Designing a nanobody against Cas2

The target is the CRISPR-associated endonuclease Cas2 from Halomonas: MAVTGVNWLVCYDIRDSRRLRRVHRCCRHWGMPLQRSVFACALKAEDLGVMIEELRSLMDEGEDDVRLYPIEDLANAIIQGTTRLPLMVESLIRMQQQGIVDDDREPEG

The starting nanobody, numbered sequentially along its chain, is: EVQLVESGGGLVQAGESLRLSCAASGSSVSEMYVGWYRQPPGKQREGVAAITALGRIDYAESVKGRFAISKANAKNTVYLQMNSLRPEDTAVYYCKVIYWGFLYWGQGTQVTVSS

Structure prediction before any mutation:
């Protein structure tokens, strides 16, 4: 199990309920929910490209918005309110801090 | 968490077929991005074929029409059917999974295609 060191915020505003459900499911498979309609994805460029093309196939570019922002570090997020970060996001942060990152070379074995 | 086992590699003659398997455990392949990658001798690992959790399929240009990726949910396994094999397809083949933002690699299976 590994992560990359590049984090992306994936934010969307989808005008149709059916398309919204599909976009949400797509993001859930690729990344980790941070809040309503906002996901964190730690992906290399090639995998990010696959996700972007998949999202494009699910949205209507004429009325929907999908935005991806590179971000440096989730570890310093300021969290206010009753909802905590999901455990999987905390795991991502720990792995990145420990240097457990994907290498272009193959896994051992 | 998620564990992956590739199998189905071997030594074959050019023009023959092989089917590689990536058996997953720990979660359902229906919720995973699964990609096949290969590393030819002395070269960098390259993408071959992928199937997303939502069913989108992509192939590398060099294998289009010859290779086919599929999921068998009942066996929690993703297959790579490789037809019309060529010597340049010789490589260690790996499956890669992305599941809820985490990345997993299999151990690899050797495919050798002789003339």
């Amino acid at each position: 199990m590994a992560v990359t060191g590049v984090n992306w915020l994936v934010c969307y505003d989808i005008r149709d309920s059916r398309r919204l459900r599909r976009v949400h499911r797509c993001c859930r498979h690729w990344g980790m929910p941070l809040q309503r309609s906002v996901f964190a994805c730690a992906l290399k460029a090639e995998d990010l490209g696959v996700m972007i093309e998949e999202l494009r196939s699910l949205m209507d570019e004429g009325e929907d918005d999908v935005r991806l922002y590179p971000i440096e570090d989730l570890a310093n997020a300021i969290i206010q309110g009753t909802t905590r970060l999901p455990l999987m996001v905390e795991s991502l942060i720990r792995m990145q801090q420990q240097g457990i990152v994907d290498d272009d070379r193959e896994p051992e074995g | 968490e998620v564990q992956l086992v590739e199998s189905g590699g071997g030594l074959v003659q050019a023009g023959e077929s092989l089917r590689l398997s990536c058996a997953a455990s720990g979660s359902s392949v229906s919720e995973m991005y699964v990609g096949w990658y290969r590393q030819p001798p002395g070269k960098q690992r390259e993408g071959v074929a992928a199937i997303t959790a939502l069913g989108r399929i992509d192939y590398a240009e060099s294998v289009k029409g010859r290779f086919a990726i599929s999921k068998a949910n009942a066996k929690n396994t993703v297959y790579l059917q490789m037809n019309s094999l060529r010597p340049e397809d010789t490589a260690v083949y790996y499956c890669k999974v992305i599941y809820w933002g985490f990345l997993y690699w299999g151990q690899g299976t050797q495919v050798t295609v002789s003339s």

Every structure and binding change described here is a computer prediction, not an experimental observation.

What happens when the binder's CDR2 loop takes A53G and R56Y? The variant ranks about level with the start, which remains the working design. Tyr56 keeps the arginine's contacts with target Glu53 and Glu54 and adds Ser57, while Gly53 nearly loses touch with target His29. Gains and losses may simply cancel.

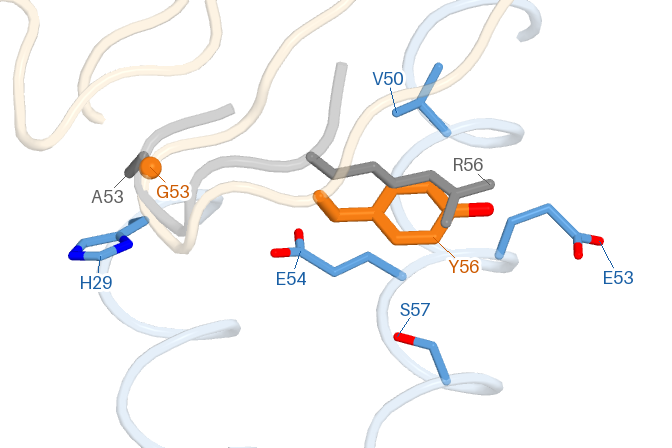
R56Y and A53G near target His29, Glu53, Glu54 and Ser57, with old side chains gray, new ones orange and target residues blue. The close-ups each come from a single predicted structure, whose polar contacts are dashed; the text follows the consensus of the predictions, so the two can differ.

How do I98D and L103M fare in CDR3? They rank far lower, with no reliable placement on the target. Binder Ile98 normally rests against target Trp30, Leu43 and Asp47, so an aspartate plausibly gives up hydrophobic packing and brings like charges together. The swap at 103 may also contribute.

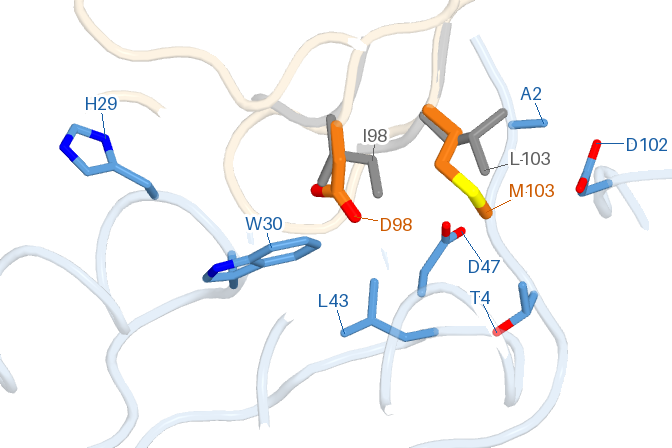
I98D and L103M, laid onto the earlier pose, near target Ala2, Trp30, Leu43 and Asp47.

What about A53S with I98L? This variant also ranks much lower, and its binding mode is uncertain. Leucine is as hydrophobic as isoleucine but branches differently, so shape may matter beside target Trp30. Alternatively, the polar Ser53 may fit poorly against target His29.

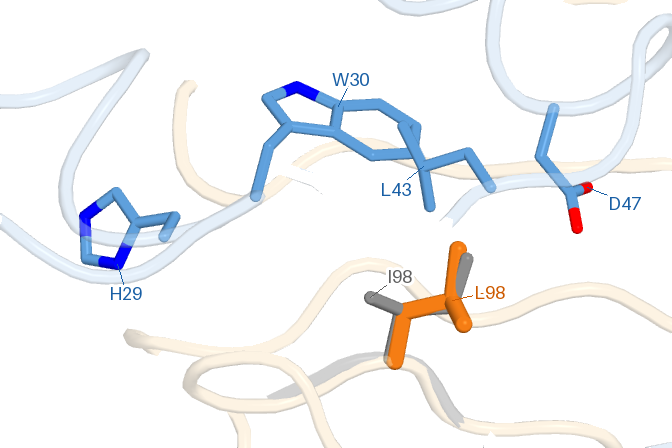
I98L, laid onto the earlier pose, near target Trp30, Leu43 and Asp47.

Where do Y33F in CDR1 and W100S in CDR3 leave the design? It ranks far lower and has no dependable pose. Binder Tyr33, which lies against target Trp30, loses only a hydroxyl, while position 100 loses the large ring that meets target Met88. Either loss could be responsible.

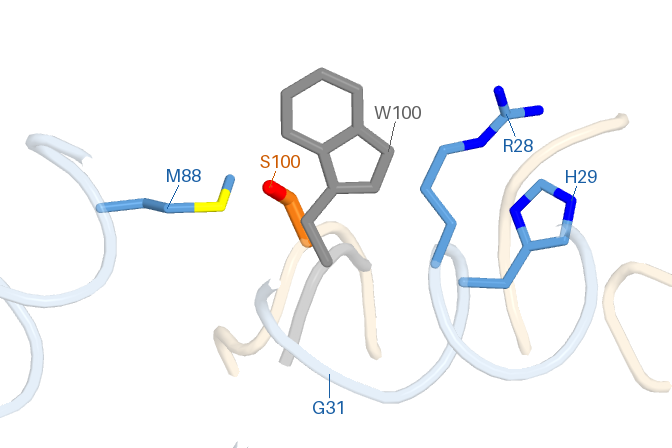
W100S, laid onto the earlier pose, near target Arg28, His29 and Met88.

How does the pair I98V and L103Q compare? It ranks well below the working design, without a trustworthy complex. Valine is one carbon short of isoleucine and may underfill the space by target Trp30 and Leu43. Binder Leu103 hydrogen-bonds to target Ala2 through its backbone, which glutamine could in principle still do.

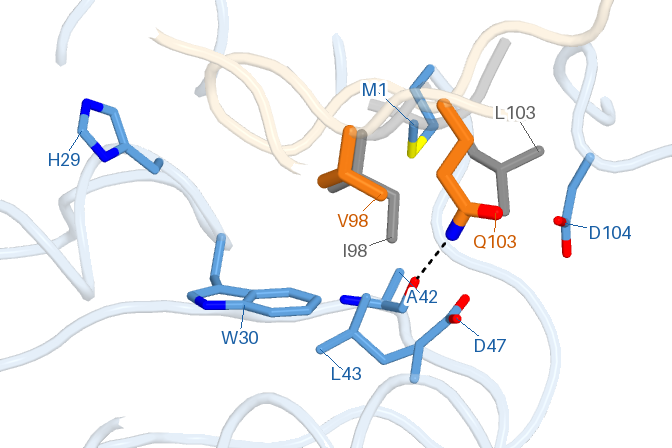
L103Q and I98V near target Trp30, Leu43 and Asp47.

What do T52K, L54M and K96R do together? The ranking falls steeply and no convincing pose emerges. In the working design, Thr52 hydrogen-bonds to target Glu54, Leu54 nestles among target helix residues including Cys26 and Leu58, and Lys96 forms salt bridges with target Glu46 and Asp47. Longer side chains may not fit these sites, even with suitable charges.

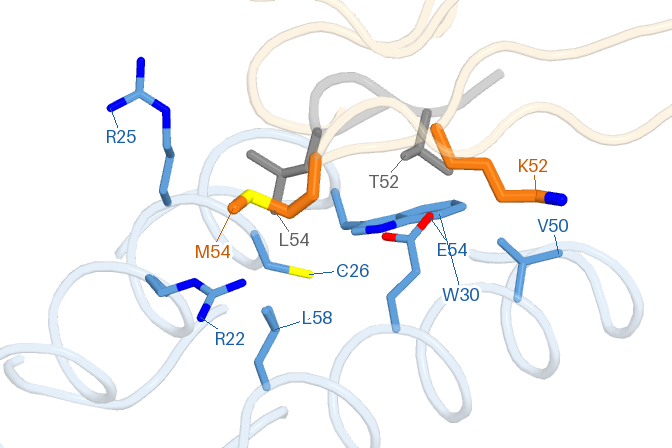
L54M and T52K near target Arg25, Cys26, Glu54 and Leu58.

What follows from E31Q, L54Y and F102W? The variant ranks far lower and cannot be placed with confidence. Binder Glu31 borders target His29, and Phe102 sits among hydrophobic target residues including Met32, Met88 and Leu92. Larger rings at 54 and 102 might disturb the packing, but the three effects cannot be separated.

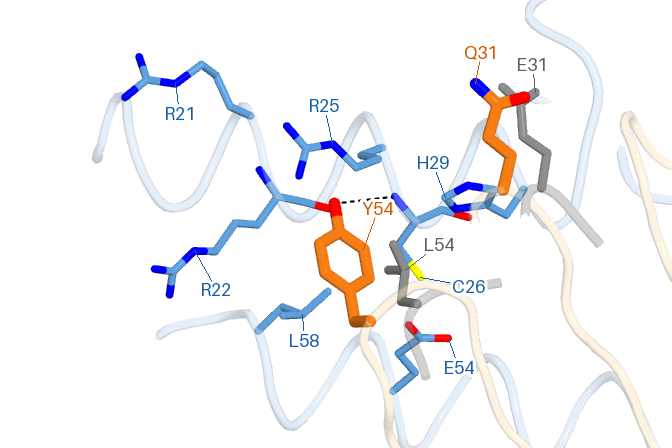
L54Y and E31Q near target Arg25, Cys26, His29 and Leu58.

How does the binder respond to Y33K, I98Q and L103G? It ranks much lower, again with an unresolved pose. Both binder residues that touch target Trp30 become more polar, and glycine may loosen CDR3.

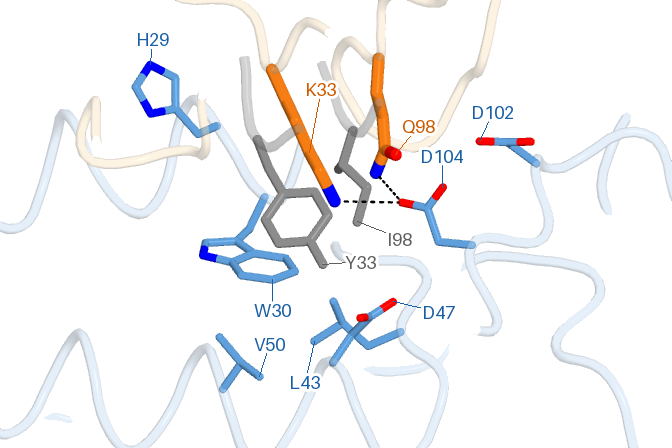
I98Q and Y33K near target Trp30, Leu43 and Asp47.

What comes of Y33D with F102M? The result is a far lower rank and no credible docking. Two aromatic rings disappear, one against target Trp30 and one against target Met32 and Leu92, and either surface may need that broad contact.

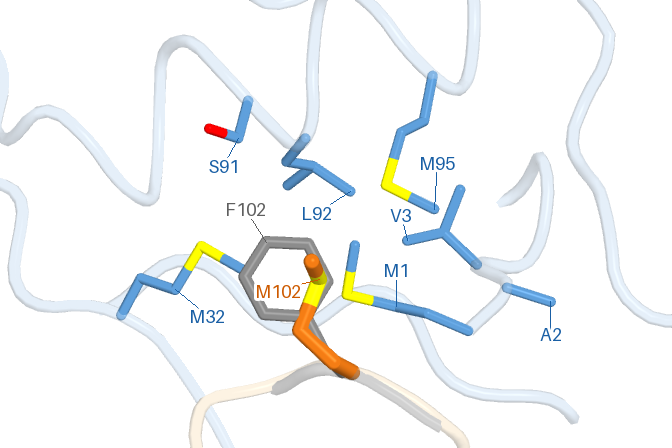
F102M, laid onto the earlier pose, near target Met1, Met32, Leu92 and Met95.

What if A53G and R56Y are joined by L103W? This variant ranks higher and becomes the working design, with all three swaps. Trp103 keeps the backbone hydrogen bond to target Ala2 and now lies against Ala2 and Lys44. Since the CDR2 pair alone makes little difference, the tryptophan appears to supply the gain in this setting.

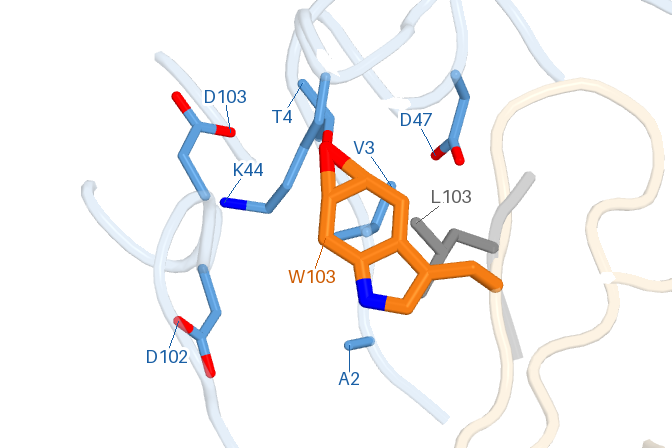
L103W near target Ala2, Lys44, Asp47 and Asp102.

How do Y33K and L54H fare on this new background? They rank far lower, leaving the pose in doubt. Binder Tyr33 now covers target Trp30 and Val50, while Leu54 meets target Arg25, Cys26 and His29. More polar replacements probably suit this packing poorly.

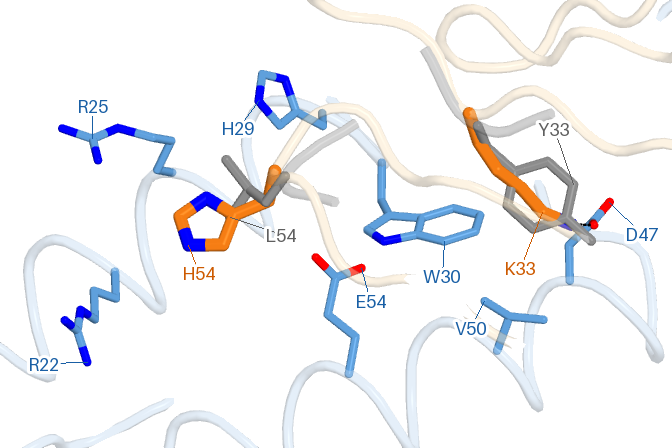
L54H and Y33K near target Arg25, His29, Trp30 and Val50.

What is the effect of W100K and G101F, side by side in CDR3? The variant ranks higher, and both swaps enter the working design. Where Gly101 only grazes the target, Phe101 fills a hydrophobic site formed by target Val6, Met32, Ala40, Cys41, Met88, Val89 and Leu92. Lys100 gives up the tryptophan's contact with target Met88 but hydrogen-bonds to the backbone of Arg28, despite the nearby positive charge. Burying the new ring is a likely benefit, though neither swap is tested alone.

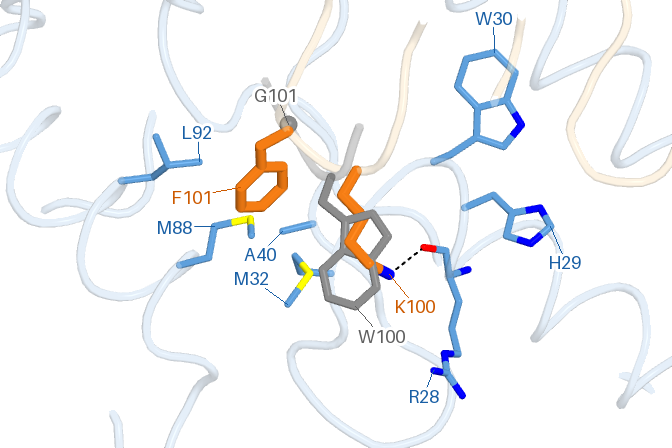
W100K and G101F near target Arg28, Met32, Ala40, Met88 and Leu92.

Where do E31D, I57T and D58I land? They rank about the same and are not kept. Binder Asp31 adds a backbone hydrogen bond to target His29, position 57 makes no lasting contact either way, and Ile58 reaches target Val50 and Glu53. The extra contacts bring no clear net benefit.

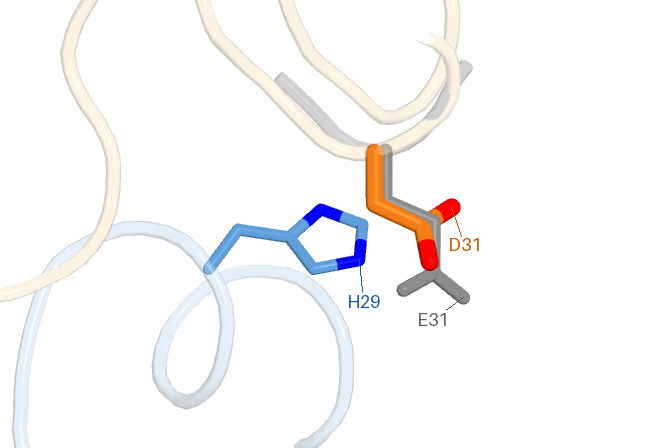
E31D beside target His29.

What happens with T52E and L54Y in CDR2? The variant ranks far lower, with no settled pose. Binder Thr52 hydrogen-bonds to target Glu54, so a glutamate there would face its own charge. The bulkier Tyr54 may add to the difficulty.

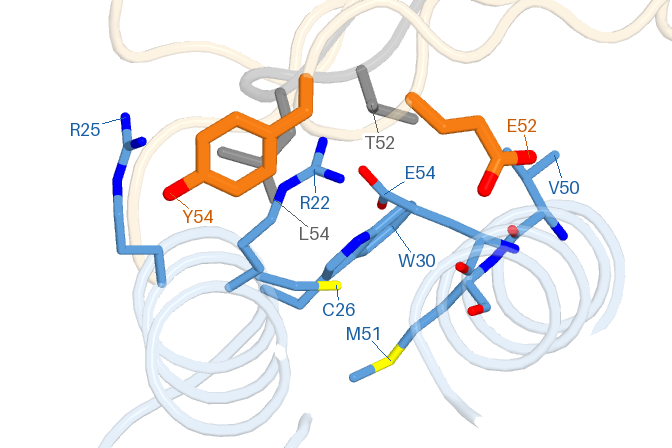
L54Y and T52E, laid onto the earlier pose, near target Arg25, Cys26 and Glu54.

How does D58I do when paired with W103L? This combination ranks higher and becomes the working design. Binder Ile58 presses against target Val50, which the aspartate only brushes, a sensible match of hydrophobic side chains. The restored Leu103 gives up the tryptophan's packing on target Ala2 and Lys44, while binder Leu54 regains target Leu58 and Phe101 adds target Ala42. Those last two contacts also appear in the previous D58I variant, which ranks level, so the contacts do not fully explain the gain.

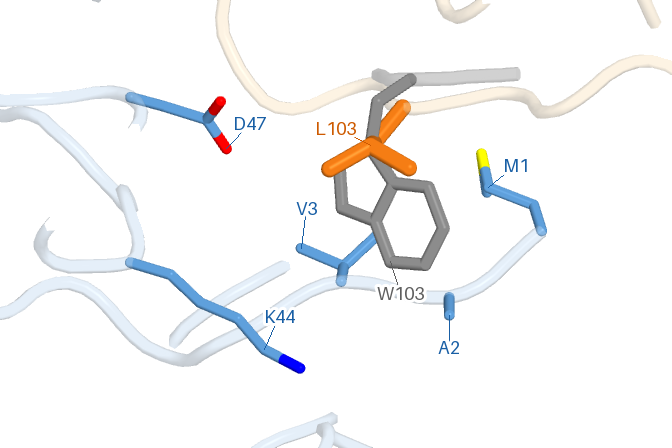
W103L near target Met1, Ala2, Lys44 and Asp47.

What do L54Y, Y56K and Y104W bring? They rank lower and are set aside. Binder Tyr54 reaches target Arg22 and Glu54 but leaves Cys26 and His29. Lys56 loses target Ser57 and forms no salt bridge with the neighbouring glutamates, while Trp104 leans on target Met1. The lost packing along the target's helices may outweigh the additions.

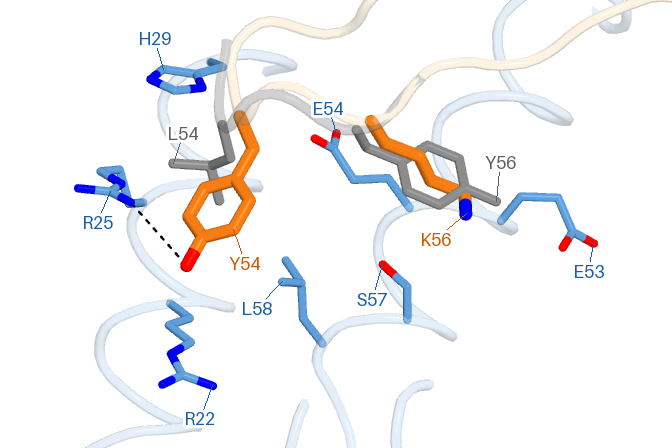
L54Y and Y56K near target Arg22, Arg25, Glu53, Glu54 and Ser57.

And how do I98L, L103Y and Y104F compare? The variant ranks lower, so the working design stands. Binder Tyr103 hydrogen-bonds to target Ala2, Lys44 and Asp47, and Phe104 meets target Met1. However, Leu98 keeps target Trp30 but not Asp47, and binder Tyr99 and Lys100 lose their respective contacts with target His29 and the Arg28 backbone. The new bonds may come at the cost of how CDR3 sits.

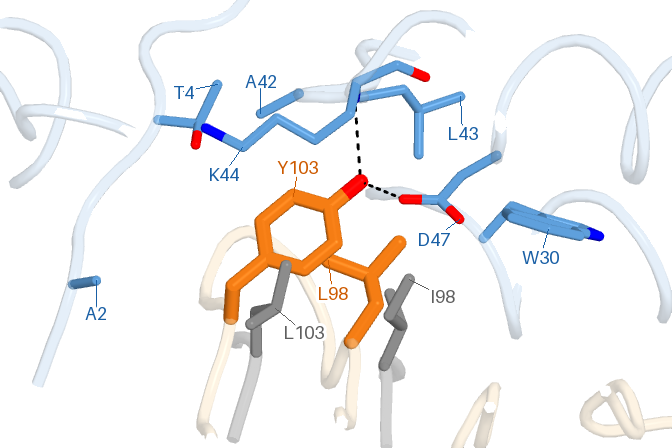
L103Y and I98L near target Ala2, Trp30, Lys44 and Asp47.

The best design overall carries A53G, R56Y, D58I, W100K and G101F, with position 103 back to leucine. It ranks far higher than the start and has a confidently predicted interface: EVQLVESGGGLVQAGESLRLSCAASGSSVSEMYVGWYRQPPGKQREGVAAITGLGYIIYAESVKGRFAISKANAKNTVYLQMNSLRPEDTAVYYCKVIYKFFLYWGQGTQVTVSS

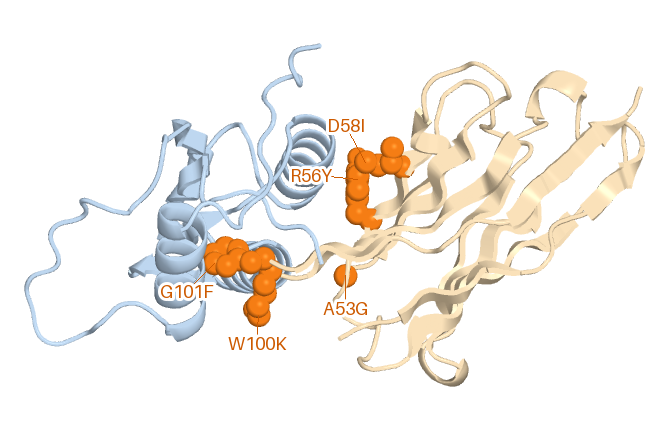
The final complex, with the target pale blue, the binder pale orange and side chains that differ from the start as orange spheres.

What, then, does this target want from a binder? The predictions favor hydrophobic packing at two sites. In one, binder Phe101 fills the space around target Met32, Ala40, Met88 and Leu92, with Phe102 alongside. In the other, binder Tyr33, Ile98 and Ile58 cover target Trp30 and Val50. Along the neighbouring helix surfaces, they favor a leucine at binder position 54 against target Cys26 and Leu58, and accommodate a tyrosine at 56. The polar anchors are binder Thr52 with target Glu54, Lys96 with target Asp47, and Lys100 with the backbone of target Arg28 and His29.

The predictions argue against acidic residues facing target Asp47 or Glu54, and against replacing binder Tyr33, Leu54 or Ile98. Every variant that alters one of those three ranks lower, even with a conservative swap, although each also carries other changes. Extra hydrogen bonds do not by themselves earn a higher rank, so the safer course is to keep the existing fit and add hydrophobic side chains where the target has room.